A phenylalanine on one strand of archaeal Gar1, a protein of the H/ACA RNA-protein complex, lay at the heart of the site examined here. Each hypervariable loop of a 123-residue nanobody reached its ring. No binding was measured: every structure and every effect described below is a prediction.

The Gar1 target sequence: MLYLSSQFKKSSHLKLKNWIRLNLAYLGLSKKHAIFRARRWEKSLERIFKKTLYTEKYEEIGKIHDIFGPVKMPFISVKVQNEDFDPHGKFYAKLT

The starting nanobody: QVQLVESGGGLAQAGGSLRLSCAASGRTSSIILMAWFRQPPGKEREFVAAGFFSLGLTYYADSVKGRFTISRDNAKNTVYLQMNSLKPEDTAVYYCAAYDPSVPRPIGEYSYWGQGTQVTVSS

Backbone model:
Amino acid sequence: MLYLSSQFKKSSHLKLKNWIRLNLAYLGLSKKHAIFRARRWEKSLERIFKKTLYTEKYEEIGKIHDIFGPVKMPFISVKVQNEDFDPHGKFYAKLT
Amino acid sequence: QVQLVESGGGLAQAGGSLRLSCAASGRTSSIILMAWFRQPPGKEREFVAAGFFSLGLTYYADSVKGRFTISRDNAKNTVYLQMNSLKPEDTAVYYCAAYDPSVPRPIGEYSYWGQGTQVTVSS
Repeated sequence: MLYLSSQFKKSSHLKLKNWIRLNLAYLGLSKKHAIFRARRWEKSLERIFKKTLYTEKYEEIGKIHDIFGPVKMPFISVKVQNEDFDPHGKFYAKLT
Repeated sequence: QVQLVESGGGLAQAGGSLRLSCAASGRTSSIILMAWFRQPPGKEREFVAAGFFSLGLTYYADSVKGRFTISRDNAKNTVYLQMNSLKPEDTAVYYCAAYDPSVPRPIGEYSYWGQGTQVTVSS
């Protein structure tokens, strides 16, 4: 379980330097893939491709499988390991 | 594997309507998303609408929201784009696309594309 505390500020001595916070909205599950809409997107975020997606509660969701759809607000599919994750809150990709 | 064939394009007057069809054939069972794109003359291809029909979700570009409707007829394995209140700036080649996560492809590319159908809207 990775520590993903919202307290990366003053109160945390551990920084998660290989993580990126993603602005995603969960849309649903289809064909063993969790589907998300990226609310904000830039080309540099393509580096999350094939990385593992996590919830803010340290739940592993699965590997980011594809990025597709509109360029500004693409859809992201995640091949799920566990379908019982909390769909609310923030999401994080582990870059390494 | 999967073939997508668009139809229903043509000439329309401003304020008029057209209905595009995208017939899908082949191994369609793994398709998660069906979408419409368009390429206006001299411009890059742009997103128009998408449907995750098994989730009951649809999405539209801001420029077409409220005027265009994407829908599907499961019995005919066909996706439609109903285009109402057409404007000259809707003139483009319209493409149907499908996303199938089981098909290997480069990042950002759709699994299948149709050949395109021309829509021309005159004043």

Numbering runs sequentially along each chain and follows no antibody scheme. The central ring was the target's Phe68, part of a nonpolar surface that included Leu27, Ile35 and Phe75. The binder's CDR2 covered much of that surface, CDR1 lay near the target's Ser30 and Lys31, and CDR3 followed the stretch from His65 to Gly69. Each round mutated the working design, the best obtained up to that point.

The first round changed Gly108 to Glu and Tyr110 to Asn, both in the binder's CDR3. The glycine had formed a backbone hydrogen bond with the target's Ile67, while the tyrosine had rested on Phe68 and Gly69 and hydrogen-bonded to the Gly69 backbone. The variant was predicted to bind less avidly than the working design. It gave no reliable pose. Losing the ring or placing a negative charge near the target's Glu46 could have been responsible.

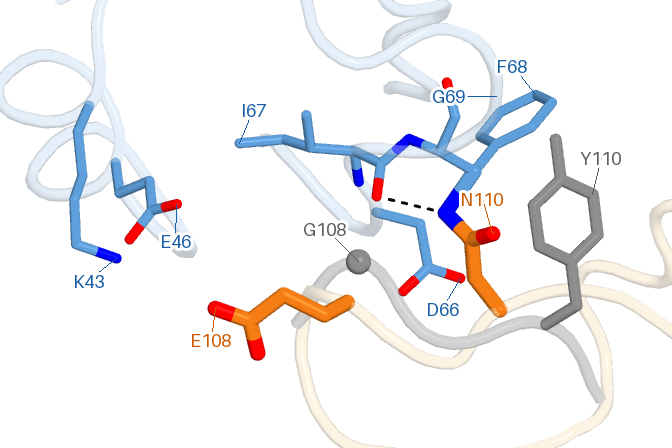
Gly108 to Glu and Tyr110 to Asn near the target's Glu46, Ile67, Phe68 and Gly69, with old side chains in gray, new ones in orange and target residues in blue. Each close-up shows one of several predicted models, with close polar atoms joined by dashes; the discussion ignores those that don't recur across predictions.

Round two combined Tyr99 to Arg with Arg105 to Lys, also in CDR3. The tyrosine had lain against the target's Asp66, Phe68 and Ser77, hydrogen-bonding to the aspartate and the serine, and the arginine had formed a salt bridge with Asp66. Together, the mutations were a large setback for predicted binding. The complex could not be modelled with confidence. Both partners of Asp66 had changed at once, so their effects could not be separated.

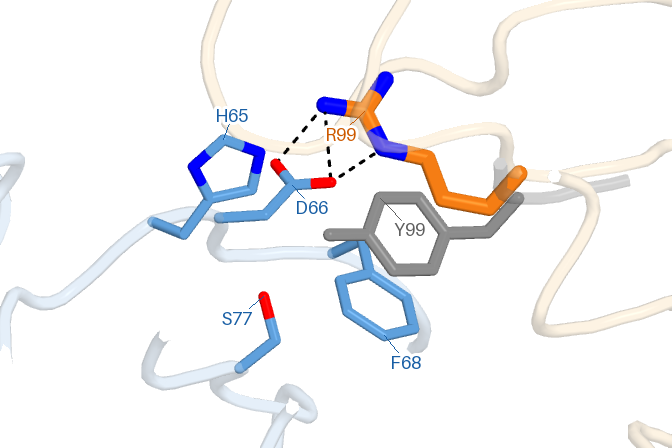
Tyr99 to Arg beside the target's His65, Asp66, Phe68 and Ser77.

Round three changed Ile32 to Tyr in CDR1, where the isoleucine had nestled among the target's Ser30, Lys31, His33 and Ile35. Judged against the working design, the variant's computed hold was looser. Its placement was uncertain, but a long aromatic side chain may have been too bulky for that space.

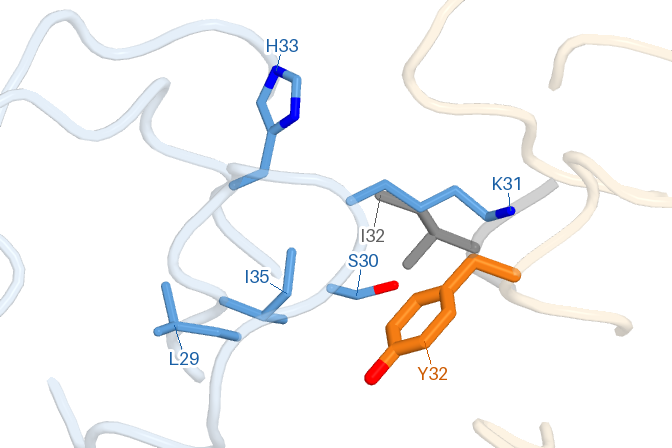
Ile32 to Tyr among the target's Ser30, Lys31, His33 and Ile35.

In round four, Gly108 to Thr put a side chain on the residue whose backbone bonded to the target's Ile67. This variant was expected to bind about as well as the working design, and it was not retained. The hydrogen bond survived. Because that bond used only main-chain atoms, it evidently did not require glycine.

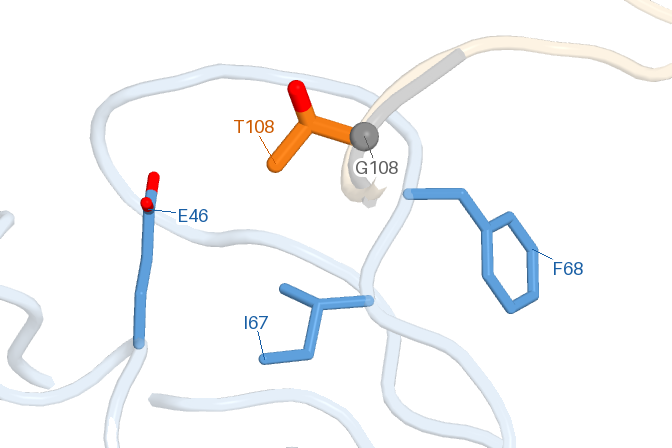
Gly108 to Thr near the target's Glu46, Ile67 and Phe68.

Round five paired Tyr99 to Phe with Ile107 to Phe. The tyrosine had hydrogen-bonded to the target's Asp66 and Ser77, and the CDR3 isoleucine had sat against Glu46, Phe49 and Ile67. Introduced together, they were a severe setback for modelled binding. No trustworthy pose emerged, and this round alone could not distinguish a missing hydroxyl at 99 from added bulk at 107.

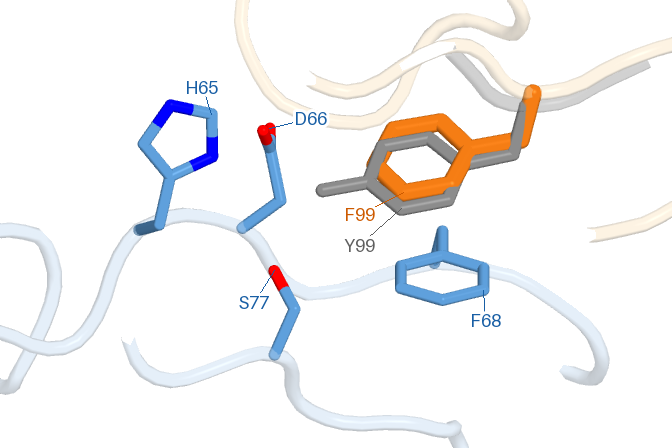
Tyr99 to Phe beside the target's His65, Asp66, Phe68 and Ser77.

Round six tried Tyr99 to Lys, replacing the ring that touched the target's Asp66, Phe68 and Ser77. The predicted hold was neither firmer nor looser, and the tyrosine stayed. Lysine formed a salt bridge with Asp66 and still touched Phe68, while the binder's Gly108 gained a backbone hydrogen bond to Asp66. However, Arg105 lost its salt bridge, Ile32 left the target's Ile35, and Tyr110 lost its bond to Gly69. Gains and losses appeared to cancel.

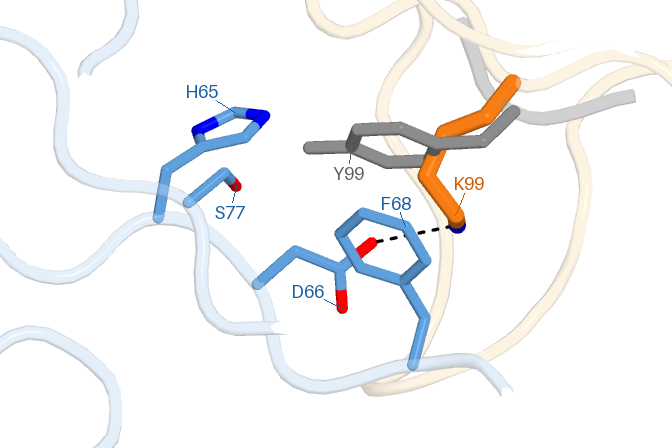
Tyr99 to Lys with the target's His65, Asp66, Phe68 and Ser77.

Round seven changed Ile107 to Arg, at the position facing the target's Glu46, Phe49 and Ile67. The variant was predicted to bind far less avidly than the working design. It could not be confidently placed. Although Glu46 offered an opposite charge, the nonpolar Phe49 and Ile67 probably made poor neighbors for a guanidinium group.

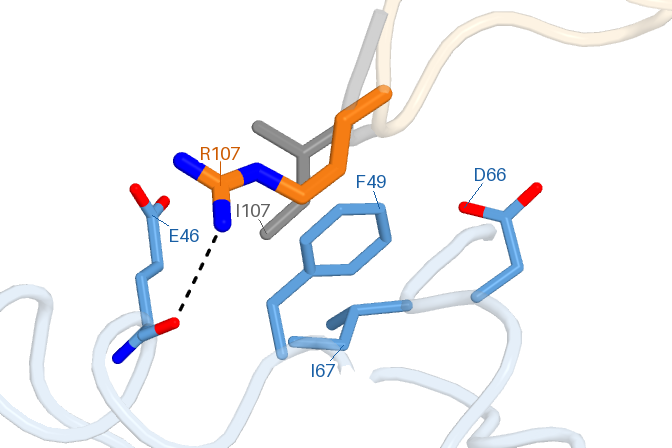
Ile107 to Arg near the target's Glu46, Phe49, Asp66 and Ile67.

Round eight changed Tyr59 to Phe in CDR2, where the ring had leaned on the target's Leu27 and Phe75. The mutation was an improvement for predicted binding, and the variant became the working design. Phenylalanine kept both contacts, and the binder's Leu33 now reached Phe75 too. The hydroxyl had made no hydrogen bond to the target, so removing it plausibly suited this hydrophobic patch.

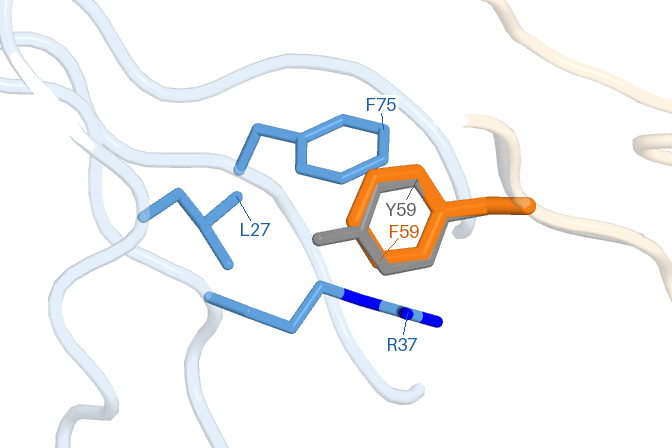
Tyr59 to Phe beside the target's Leu27, Arg37 and Phe75.

In round nine, Ser29 to Gln altered a CDR1 residue that had made a backbone hydrogen bond to the target's Lys31. Against the working design, now carrying Phe59, the computed hold was essentially unchanged, and the mutation was set aside. The bond persisted and the longer side chain found no partner. The binder's Leu33 and Ala50 lost touch with Phe75, at no apparent cost.

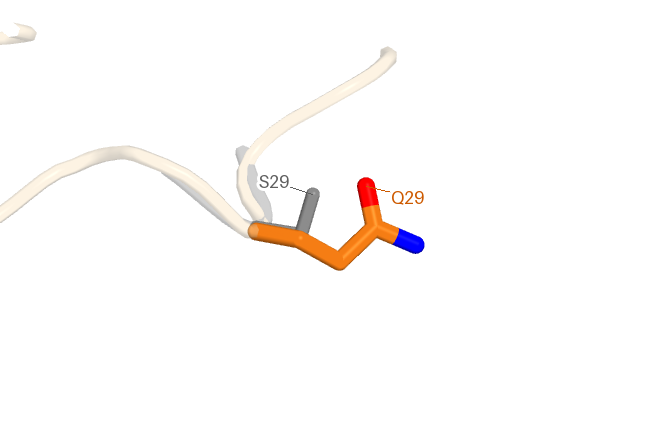
Ser29 to Gln, with no target residue close enough to be drawn.

Round ten tried Ser29 to Leu at the same backbone link to the target's Lys31. This variant was expected to bind about as avidly as the working design, which kept its serine. The bond again remained, although Leu33 slipped away from Phe75. With polar and nonpolar replacements behaving alike, the side chain at 29 seemed to matter little.

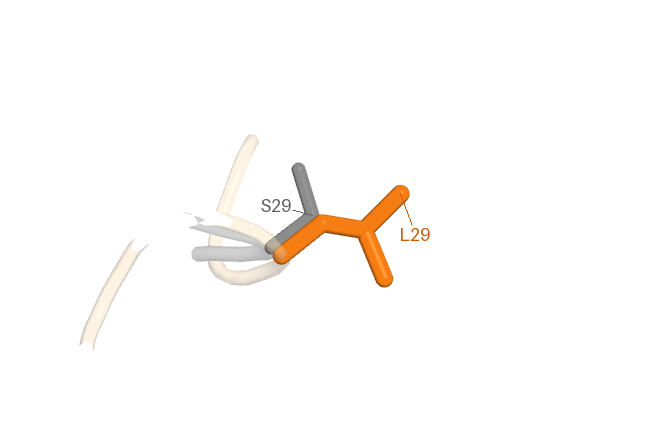
Ser29 to Leu, with no target residue near enough to appear.

Round eleven made Ile107 to Phe on its own, replacing the side chain that met the target's Glu46, Phe49 and Ile67. It was a neutral change for predicted binding and was not adopted. The ring touched the same residues, but the neighboring Gly108 lost its backbone bond to Ile67. The patch apparently accepted a larger hydrophobic group without rewarding it.

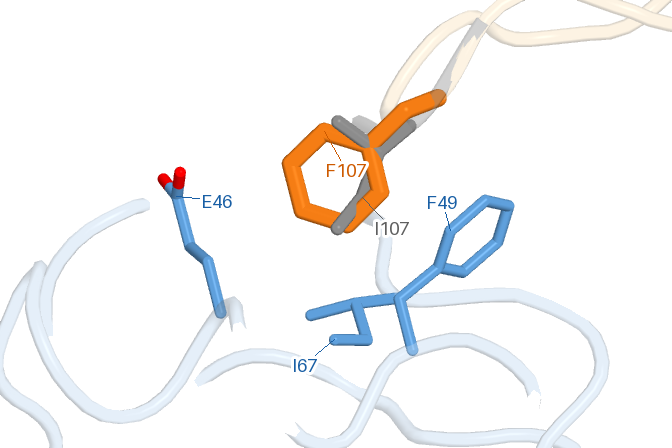
Ile107 to Phe against the target's Glu46, Phe49 and Ile67.

Round twelve combined Ile32 to Val with Ile107 to Phe. The first isoleucine had touched the target's Ser30, Lys31, His33 and Ile35, and the second Glu46, Phe49 and Ile67. The modelled hold was no firmer or looser, so both isoleucines stayed. Valine fell short of His33 but kept the other contacts, and Phe107 behaved as before, again with loss of the Gly108 bond. Position 32 seemed to tolerate trimming better than enlargement.

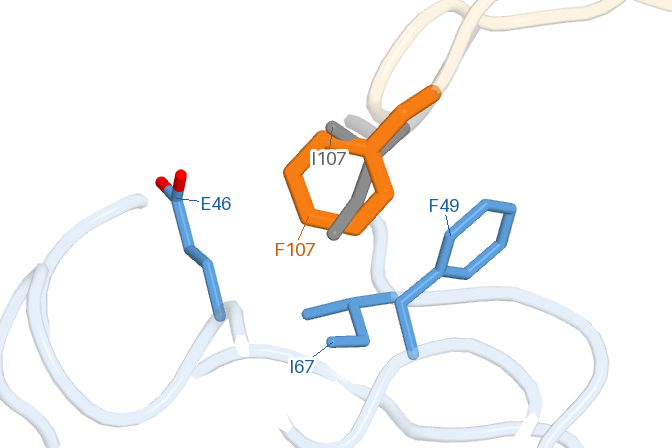
Ile107 to Phe, one of the paired mutations, beside the target's Glu46, Phe49 and Ile67.

Round thirteen changed Phe59 to Trp and Gly108 to Ser. The phenylalanine had covered the target's Leu27 and Phe75, and the glycine had bonded to the Ile67 backbone. The variant was predicted to bind much less avidly than the working design. No dependable pose was found. Since threonine had been tolerated at 108, crowding by tryptophan was the likelier cause, though neither mutation was tested alone.

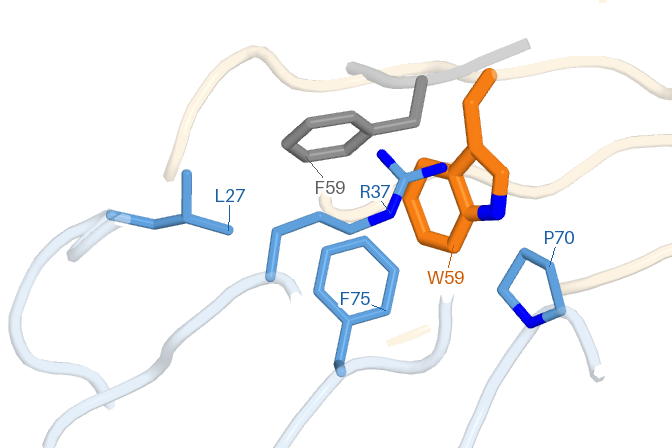
Phe59 to Trp near the target's Leu27, Arg37, Pro70 and Phe75.

Round fourteen made Tyr99 to Phe alone, removing the hydroxyl from a residue that had hydrogen-bonded to the target's Asp66 and Ser77. This was a major setback for computed binding. The pose was unreliable, and the result suggested that this mutation could account for round five. Tyrosine and lysine could each engage Asp66, whereas phenylalanine probably left the carboxylate covered but unsatisfied. Arginine could also have paired with it, so charge alone did not explain round two.

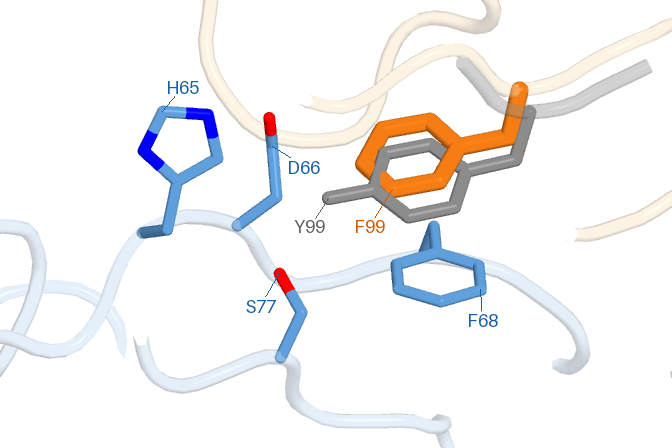
Tyr99 to Phe as a single mutation, near the target's His65, Asp66, Phe68 and Ser77.

Round fifteen isolated Arg105 to Lys, at the salt bridge with the target's Asp66. The variant's predicted hold was firmer, and it became the working design. Lysine preserved the bridge, while Leu33 lost its contact with Phe75, so the contacts did not explain the gain. The result did point to Arg99, or the combination, as the problem in round two.

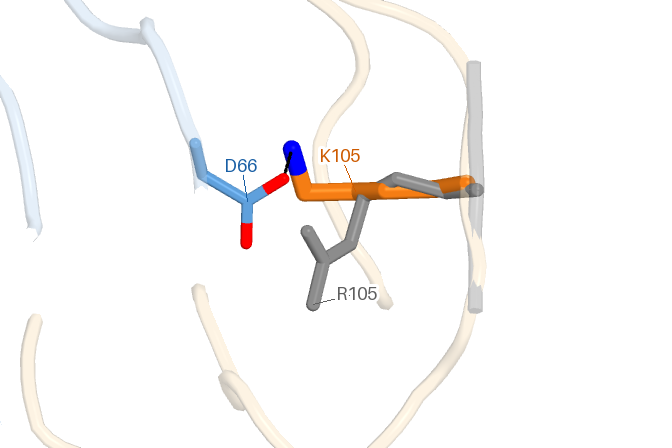
Arg105 to Lys facing the target's Asp66.

Round sixteen brought together Leu33 to Asn in CDR1 and Ser54 to Asp in CDR2. The leucine had rested on the target's Phe68, and the serine had hydrogen-bonded to Ser30. The variant was predicted to bind far more avidly than the working design, and both mutations were kept. Asn33 still touched Phe68, and Asp54 exchanged the Ser30 bond for a salt bridge with Lys31. The binder's framework Phe37 now met Gly69 and Lys105 settled against Asp66, while Tyr110 lost its hydrogen bond to Gly69. The new charge pair was a plausible source of the gain, but neither mutation could be credited separately.

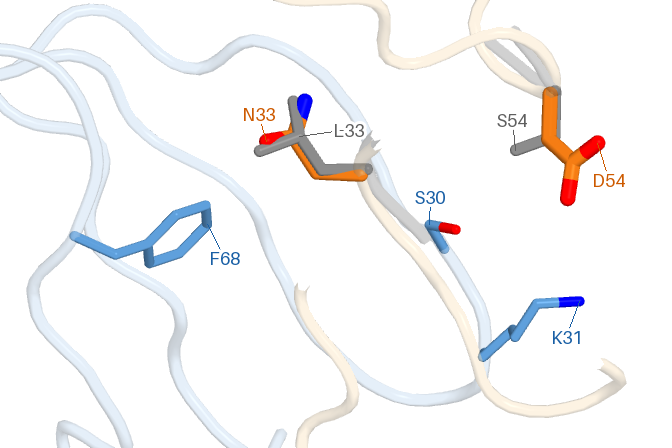
Leu33 to Asn and Ser54 to Asp with the target's Ser30, Lys31 and Phe68.

That variant was the best overall, carrying Leu33 to Asn, Ser54 to Asp, Tyr59 to Phe and Arg105 to Lys. Its interface was modelled with confidence, and its predicted binding was far better than that of the starting nanobody.

The final sequence: QVQLVESGGGLAQAGGSLRLSCAASGRTSSIINMAWFRQPPGKEREFVAAGFFDLGLTFYADSVKGRFTISRDNAKNTVYLQMNSLKPEDTAVYYCAAYDPSVPKPIGEYSYWGQGTQVTVSS

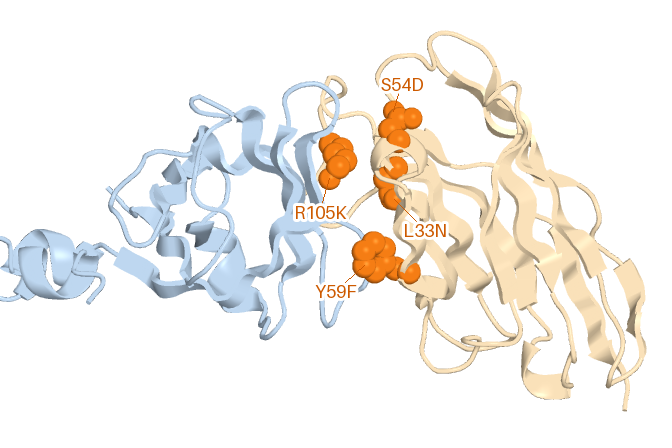
The final complex, with the target in pale blue, the binder in pale orange and side chains that differ from the start as orange spheres.

The predictions favored a binder that covered Gar1's nonpolar surface and gave partners to the charges beside it. The target's Phe68 was enclosed by the binder's Asn33, Phe52, Tyr99 and Tyr110, while Leu27 and Phe75 preferred phenylalanine to tyrosine at 59. Asp66 was best served by lysine at 105 and a hydrogen-bond donor at 99, where tyrosine also reached Ser77 and lysine was a workable substitute. Aspartate at 54 opposite Lys31 was favored, at least in the company of Asn33. Position 32 suited a compact aliphatic side chain, and position 107 a hydrophobic one facing Phe49 and Ile67. Positions 29 and 108 bonded through their backbones and allowed some variation.

The predictions argued against phenylalanine at 99, arginine at 107 and tyrosine at 32. Arginine at 99, tryptophan at 59, glutamate at 108 and asparagine at 110 were also suspect, although each was seen only alongside another mutation. The same small change, removing a tyrosine hydroxyl, was favored where the ring faced hydrophobic residues and strongly disfavored where it had polar partners to satisfy.